# A nanobody on the helical face of an HPt domain

The surface covered by this nanobody is mostly helical, with a patch of nonpolar side chains bordered by polar and charged ones. It belongs to an HPt domain-containing protein from Prolixibacteraceae, of which the sequence below may be a single domain. All structures and binding effects described here are computed, not measured.

Target: MDNTFQHIDPSQIETLAGGDKEFIKEMAEIFLEQIEEFVTNMGSFLQEKNWEKLAREAHTAKSSAMTFGMDDTGNLLKKIQLECEANNLDDVPGMVEDAISQLQAASPEVQELL

Starting nanobody: DVQLVESGGGLVQAGGSLRLSCAASGFTFDNYYDYWGRQAPGKGREWVSGIIELFGATAYASSVKGRFTISRDNAKNTLYLQMNNLKPEDTALYYCARQDIGTPDRLTYWGQGTQVTVSS

The two are predicted to dock like this:
Amino acid sequence: MDNTFQHIDPSQIETLAGGDKEFIKEMAEIFLEQIEEFVTNMGSFLQEKNWEKLAREAHTAKSSAMTFGMDDTGNLLKKIQLECEANNLDDVPGMVEDAISQLQAASPEVQELL
Amino acid sequence: DVQLVESGGGLVQAGGSLRLSCAASGFTFDNYYDYWGRQAPGKGREWVSGIIELFGATAYASSVKGRFTISRDNAKNTLYLQMNNLKPEDTALYYCARQDIGTPDRLTYWGQGTQVTVSS
Repeated sequence: MDNTFQHIDPSQIETLAGGDKEFIKEMAEIFLEQIEEFVTNMGSFLQEKNWEKLAREAHTAKSSAMTFGMDDTGNLLKKIQLECEANNLDDVPGMVEDAISQLQAASPEVQELL
Repeated sequence: DVQLVESGGGLVQAGGSLRLSCAASGFTFDNYYDYWGRQAPGKGREWVSGIIELFGATAYASSVKGRFTISRDNAKNTLYLQMNNLKPEDTALYYCARQDIGTPDRLTYWGQGTQVTVSS
């Protein structure tokens, strides 16, 4: 029934790999670690109200997520970055919670690429 | 304006080594997929090797794996291809490319290429 991914699109990393299957496994292993780090760090920076670090972390998370075809999550992370940089903070906590949820939901799908 | 400029090509004996450079300018440091391709006379373009430093991952075509090493120096904004144990079949125009993988439009930028000729 659910033979398609809901959160990631692996076709992008498959194109980048050029047939090198070790590359795909290596990318997936690293992204799983990155997801844990992004979740932890964004949560901590939000709690600390460290908007500069939160913006930098969201920027990196956006790049990683979009590499795995997570375009909606990437757009949310870009918005977090830009709102933090603009000191427009009212919606930032809710957006961070949403982004964390989306990154965590992707983890089982990324594990299928191992 | 963004620019990619290759250098380091030349004529080399089989078994020799060369290091290609690709100087990038006009880009900010970001999450790019940088890669080398090559085109031998009368043949189509062949992807050779790619790197995504954000993931710390490198990929190689089977024909060059173990002989070629891709790397990037972010301080110099330069992509490298170290080519060891060169063979006559490695003779080609080598070009670098940068694909913006941090946005949905995924634009690709190309260099003009540098010639590598491997004599037997």

Numbering is sequential along each chain, with no antibody scheme applied. Of the binder's three variable loops, CDR2 begins over target F23, M27, I30, F31 and F68, CDR1 meets target L16, S63 and T67, and CDR3 reaches target Q12. The framework lies against target A17, G18 and D20.

## The flanks of CDR2 and the neighboring loops

Trial 1 tries G50A, and predicted binding to the target rises. The glycine has no stable partner, while the alanine brushes target L16. Hydrogen bonds appear elsewhere: binder N31 to target S63, the binder G102 backbone to target K62, and binder R106 to the backbone of target M66. Since the new methyl group touches so little, it may act by steadying the binder's seating. G50A is kept.

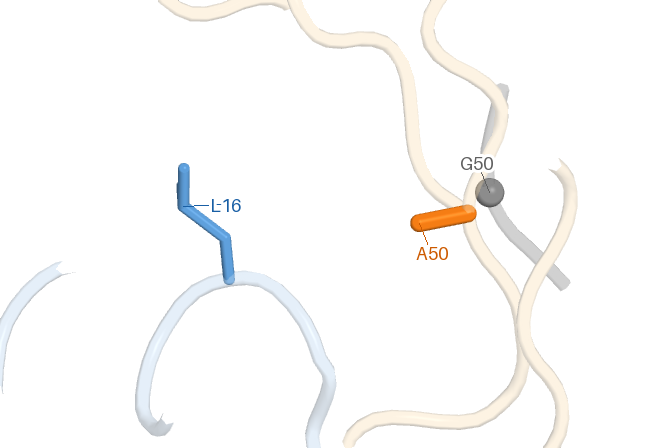
G50A beside target L16, with the old side chain in gray, the new one in orange and the target in blue. Only one of the repeated predictions is pictured each time, with dashes for its possible hydrogen bonds; only those that persist from model to model count as bonds in the text.

In trial 2, Y33I+I101A+R106E likely disfavors complex formation, and by a large predicted margin. I33 still rests on target L16 but lacks the tyrosine's hydrogen bond to its backbone. A101 only grazes target T67, where isoleucine packs. E106 loses both the bond to target M66 and a salt bridge to target D71. Binder W47 and A59 also lose contacts. Any of these losses could matter, and the edits are discarded.

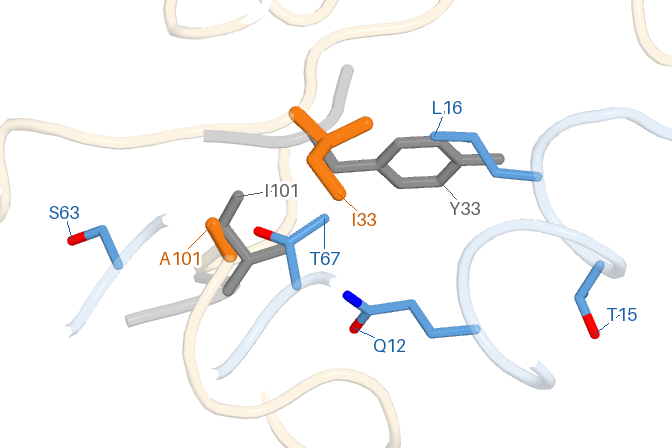
Y33I and I101A with target Q12, T15, L16, S63 and T67.

What A59G does in trial 3, basically, is boost predicted binding. The alanine sits against target D20 and F23, whereas glycine hardly reaches them, but binder W47 and A50 now both meet F23. Removing a methyl group may let these neighbors settle onto the aromatic ring. A59G joins G50A in the best design so far.

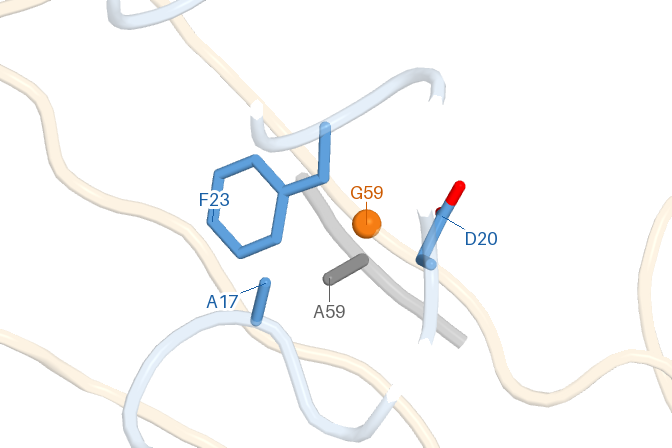
A59G near target A17, D20 and F23.

## The nonpolar pocket and its rim

In trial 4, F55Y is predicted to render the binder far less potent at binding the target. F55 nestles among target M27, I30, F31, Q34, S64, T67 and F68. Tyrosine retains most of that packing and hydrogen-bonds to the backbone of target S64, while binder R106 gains a bond to target Q12. The contacts alone do not explain the drop. Possibly the hydroxyl crowds the pocket, or costs more to strip of water than its bond repays. F55 stays.

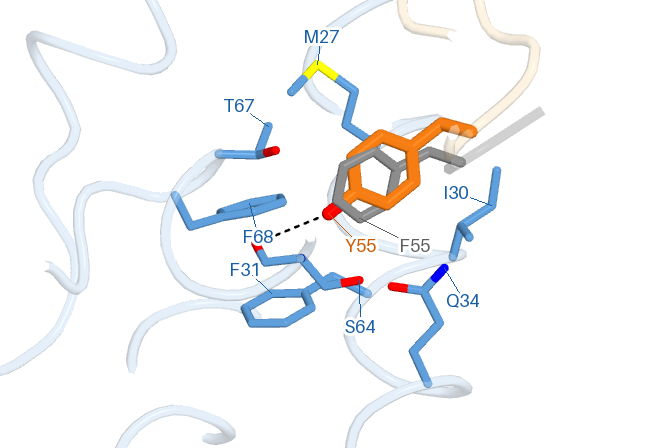
F55Y among target M27, I30, F31, Q34, S64, T67 and F68.

Following D30E+N31D+I101Y in trial 5, the target is expected to be bound worse than by the best design so far. E30 preserves a hydrogen bond to target H59, and D31 keeps its hold on target S63 while adding a salt bridge to target K62. Position 101 moves from target T67 to S63 and M66, and binder P104 gains contact with target D71. The cause is unresolved, but a new salt bridge evidently does not guarantee a gain. None of the edits is kept.

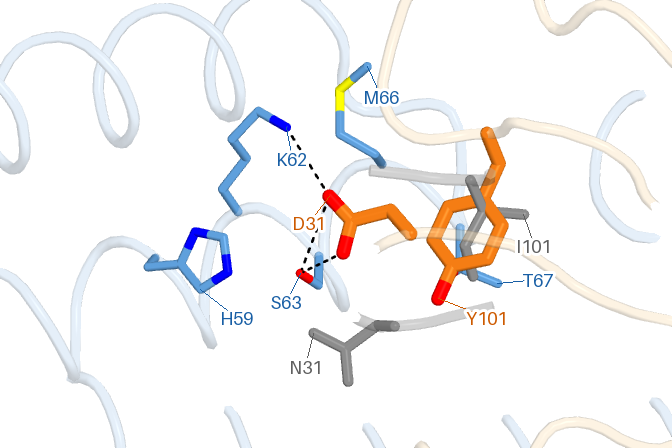
N31D and I101Y with target H59, K62, S63, M66 and T67.

Trial 6 tries F55L, and modelled binding drops steeply. Leucine reaches target M27 and I30 but leaves the rest of the pocket untouched. Binder I52 and L54 pick up target T67 and T60, respectively, and binder N31 shifts its hydrogen bond to the backbone of target S63. Being nonpolar seems insufficient here without the ring's size and shape, and the edit is dropped.

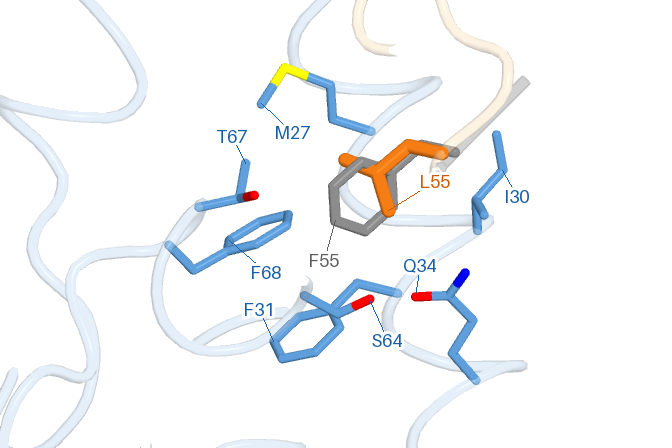
F55L with target M27, I30, F31, Q34, S64, T67 and F68.

In trial 7, F55H+G59F+I101N is predicted to disfavor complex formation heavily. The variant cannot be placed reliably on the target, so its contacts are unknown. Polar side chains replace those that fill the pocket and lean on target T67, and a bulky ring replaces the glycine beside target D20 and F23. Each is a plausible cause, and all are discarded.

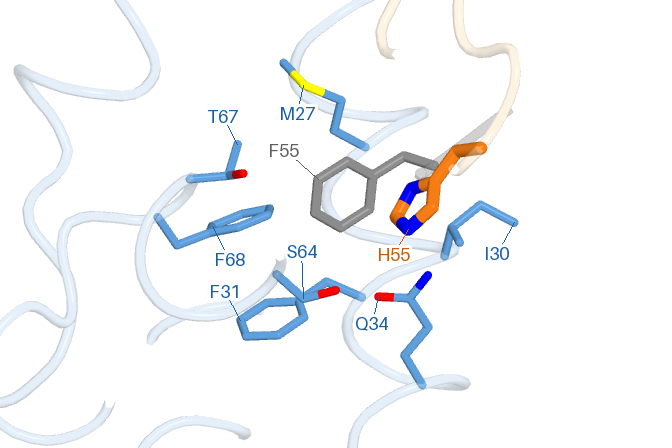
F55H, with the variant laid onto the earlier design's pose, among target M27, I30, F31 and F68.

What A50P+L54S+G59Y does in trial 8 is sharply reduce predicted binding. Again no trustworthy arrangement emerges. In the best design so far, A50 touches target F23, while L54 lies on target S63 and S64 and bonds through its backbone to target Q34. Proline may distort the strand, serine may give up packing, and tyrosine may not fit at position 59. These edits are also set aside.

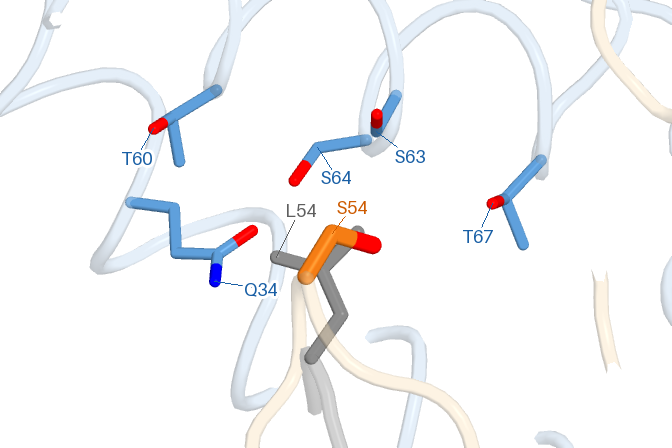
L54S with target Q34, T60, S63, S64 and T67.

## CDR3 and the other loops along the target helices

In trial 9, I101L renders the binder neither more nor less potent, as far as the prediction can tell. Both side chains rest on target T67, which seems indifferent to where a nonpolar chain of this size branches. The best design so far retains I101.

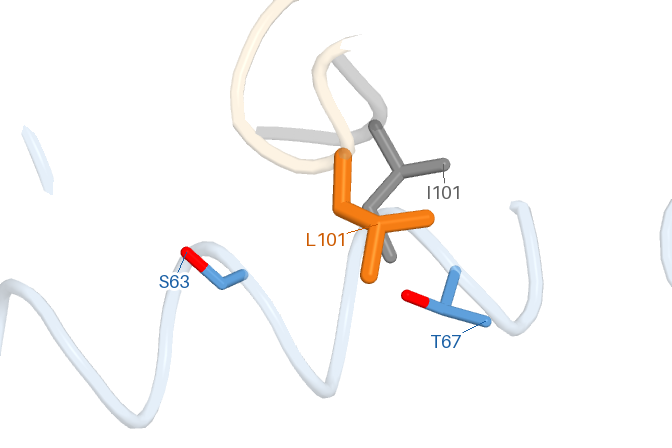
I101L beside target S63 and T67.

Following N31A+I101L+P104A in trial 10, the target is expected to be bound better than by the best design so far. A31 gives up the hydrogen bond to target S63 and now only skims it. L101 stays on target T67, position 104 moves from target M66 to D71, and binder R106 gains a hydrogen bond to target Q12. Because I101L alone changes little, the gain probably comes from N31A, P104A or the combination. All three edits are carried forward.

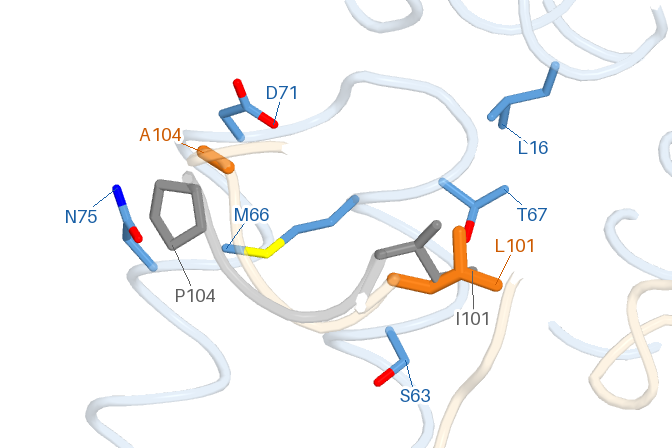
I101L and P104A with target L16, S63, M66, T67, D71 and N75.

Trial 11 tries R106Y, and computed binding drops. Tyrosine keeps a hydrogen bond to target Q12 but loses the arginine's packing there and its salt bridge to target D71. Binder A104 also parts from D71. A positive charge facing this aspartate appears useful, which agrees with the trial containing R106E. R106 stays.

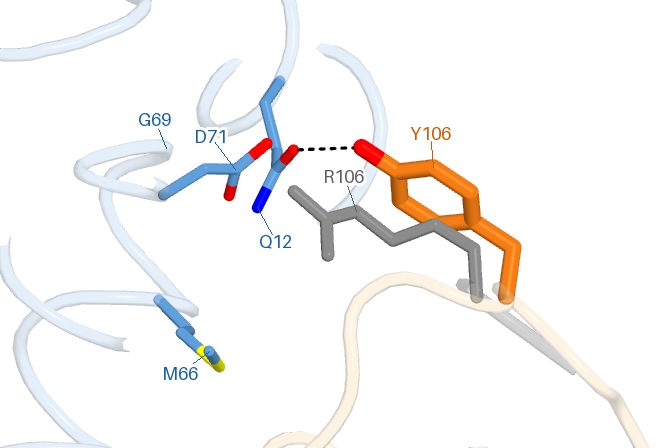
R106Y with target Q12, M66, G69 and D71.

In trial 12, F55Y+G59E+G102K likely disfavors complex formation, with a large predicted loss. There is no dependable model of the new contacts. F55Y is already costly alone, E59 could put a negative charge near target D20, and K102 adds bulk near target K62, S63 and M66. Their shares cannot be separated, and none is kept.

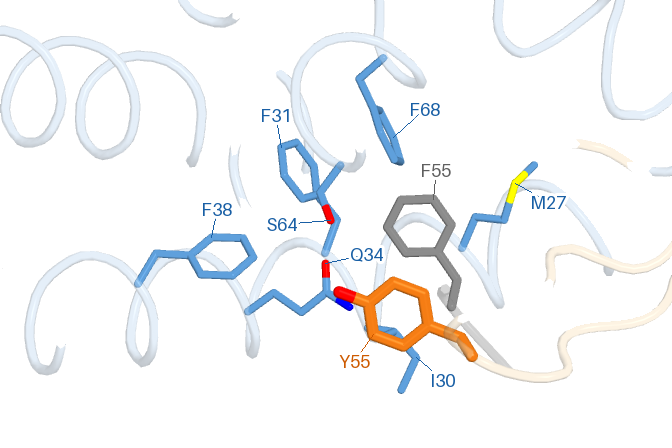
F55Y, with the variant laid onto the earlier design's pose, among target M27, I30, F31, F38 and F68.

What G102K does by itself in trial 13 is greatly reduce predicted binding. Glycine lightly touches target K62, S63 and M66, whereas lysine presses on S63. Binder I52 gains target M27, but binder A104 loses target D71. The loop may need glycine's small size or backbone freedom, or the new charge may be repelled by target K62. G102 stays.

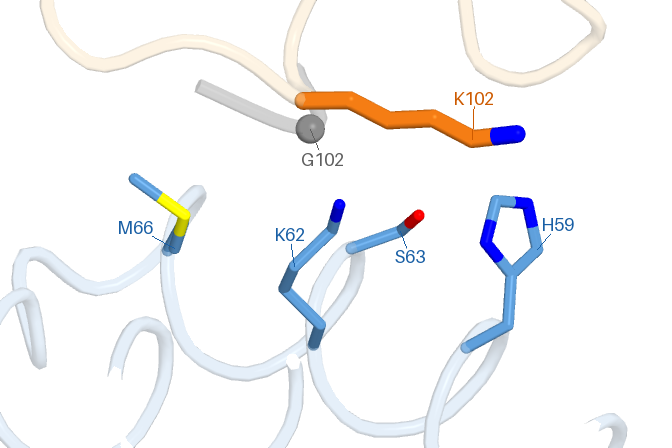
G102K with target H59, K62, S63 and M66.

## The edges of the interface

In trial 14, I52V+G56F+R106K leaves the binder about as potent in predicted binding. V52 keeps target F23 and adds M27. F56 lies on target I30, where glycine only brushes target E26. K106 trades target Q12 for a hydrogen bond to the M66 backbone and preserves the salt bridge to target D71. This fits the idea that charge matters at position 106, although the edits could be offsetting one another. They are not adopted.

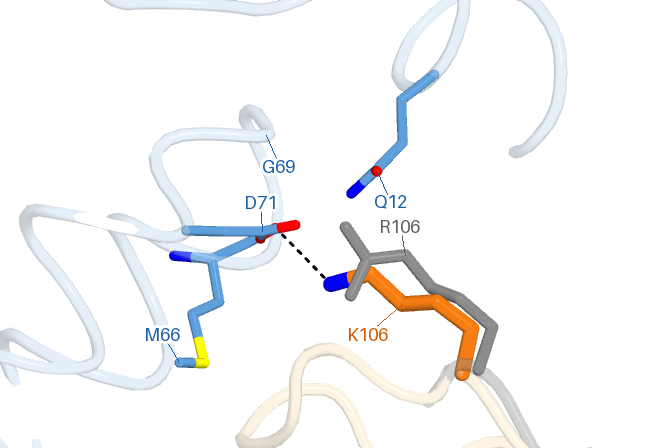
R106K with target Q12, M66, G69 and D71.

Following G56L in trial 15, the target is expected to be bound about as well as by the best design so far. Leucine adds only a glancing touch on target I30 to the faint one on target E26, probably burying too little surface to matter. G56 stays.

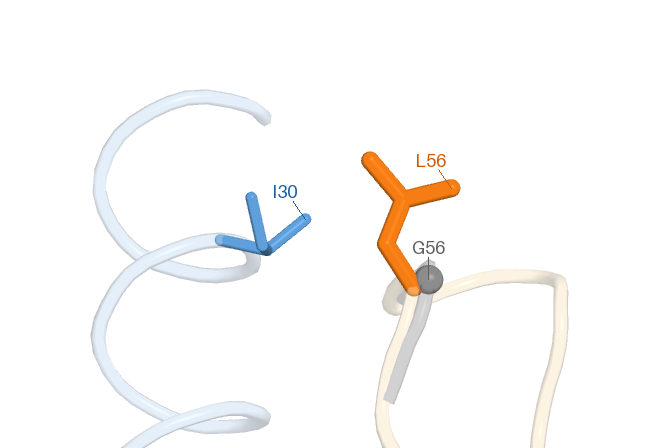
G56L beside target I30.

Trial 16 tries T58V, and modelled binding holds roughly steady. The backbone hydrogen bond to target E26 gives way to light contacts with target D20, F23 and E26. That bond may contribute little, or the new contacts may make up for it. T58 stays.

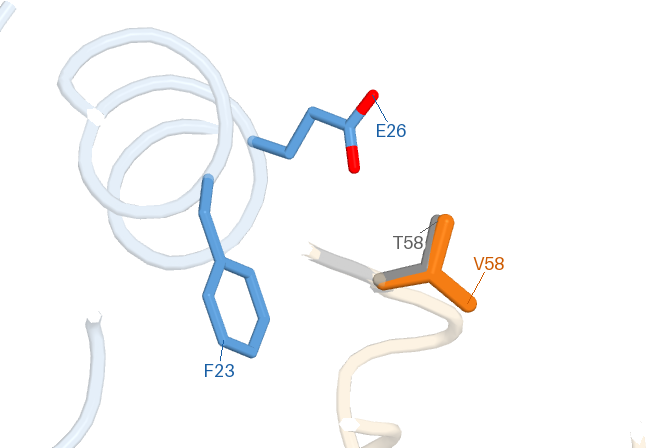
T58V beside target F23 and E26.

## The interface as a whole

The best design overall comes from trial 10 and carries N31A+G50A+A59G+I101L+P104A. It is predicted to bind far better than the starting nanobody, and its interface is modelled with confidence.

Final nanobody: DVQLVESGGGLVQAGGSLRLSCAASGFTFDAYYDYWGRQAPGKGREWVSAIIELFGATGYASSVKGRFTISRDNAKNTLYLQMNNLKPEDTALYYCARQDLGTADRLTYWGQGTQVTVSS

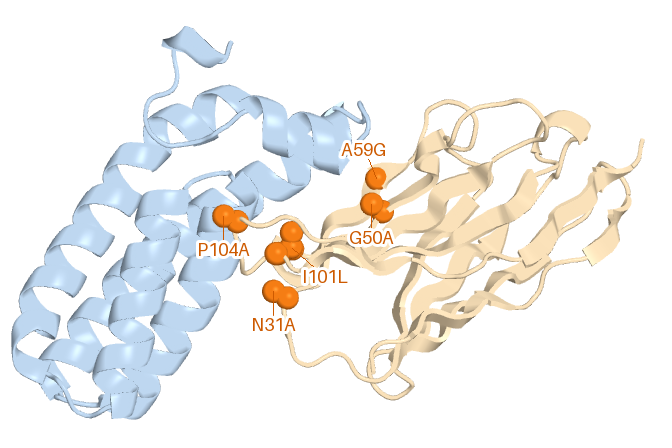
The whole final complex, with the target in pale blue, the binder in pale orange and the side chains that differ from the start as orange spheres.

The predictions favor phenylalanine at binder position 55, filling the pocket around target M27, I30, F31 and F68. They also favor alanine at 50 and glycine at 59, with binder W47, A50, I52 and A57 gathered on target F23. In CDR3 they favor isoleucine or leucine at 101 against target T67, glycine at 102, and a positive side chain at 106 facing target D71. Alanines at 31 and 104 are supported only as part of a combination. Binder Y33 on target L16, L54 on target S63 and S64, and K65 paired with target D20 persist, though none is tested alone, while positions 56 and 58 tolerate the substitutions tried.

The predictions argue against tyrosine or leucine at 55, lysine at 102 and loss of the positive charge at 106. Large or acidic side chains at 59 also look best avoided, although that evidence comes only from combined edits.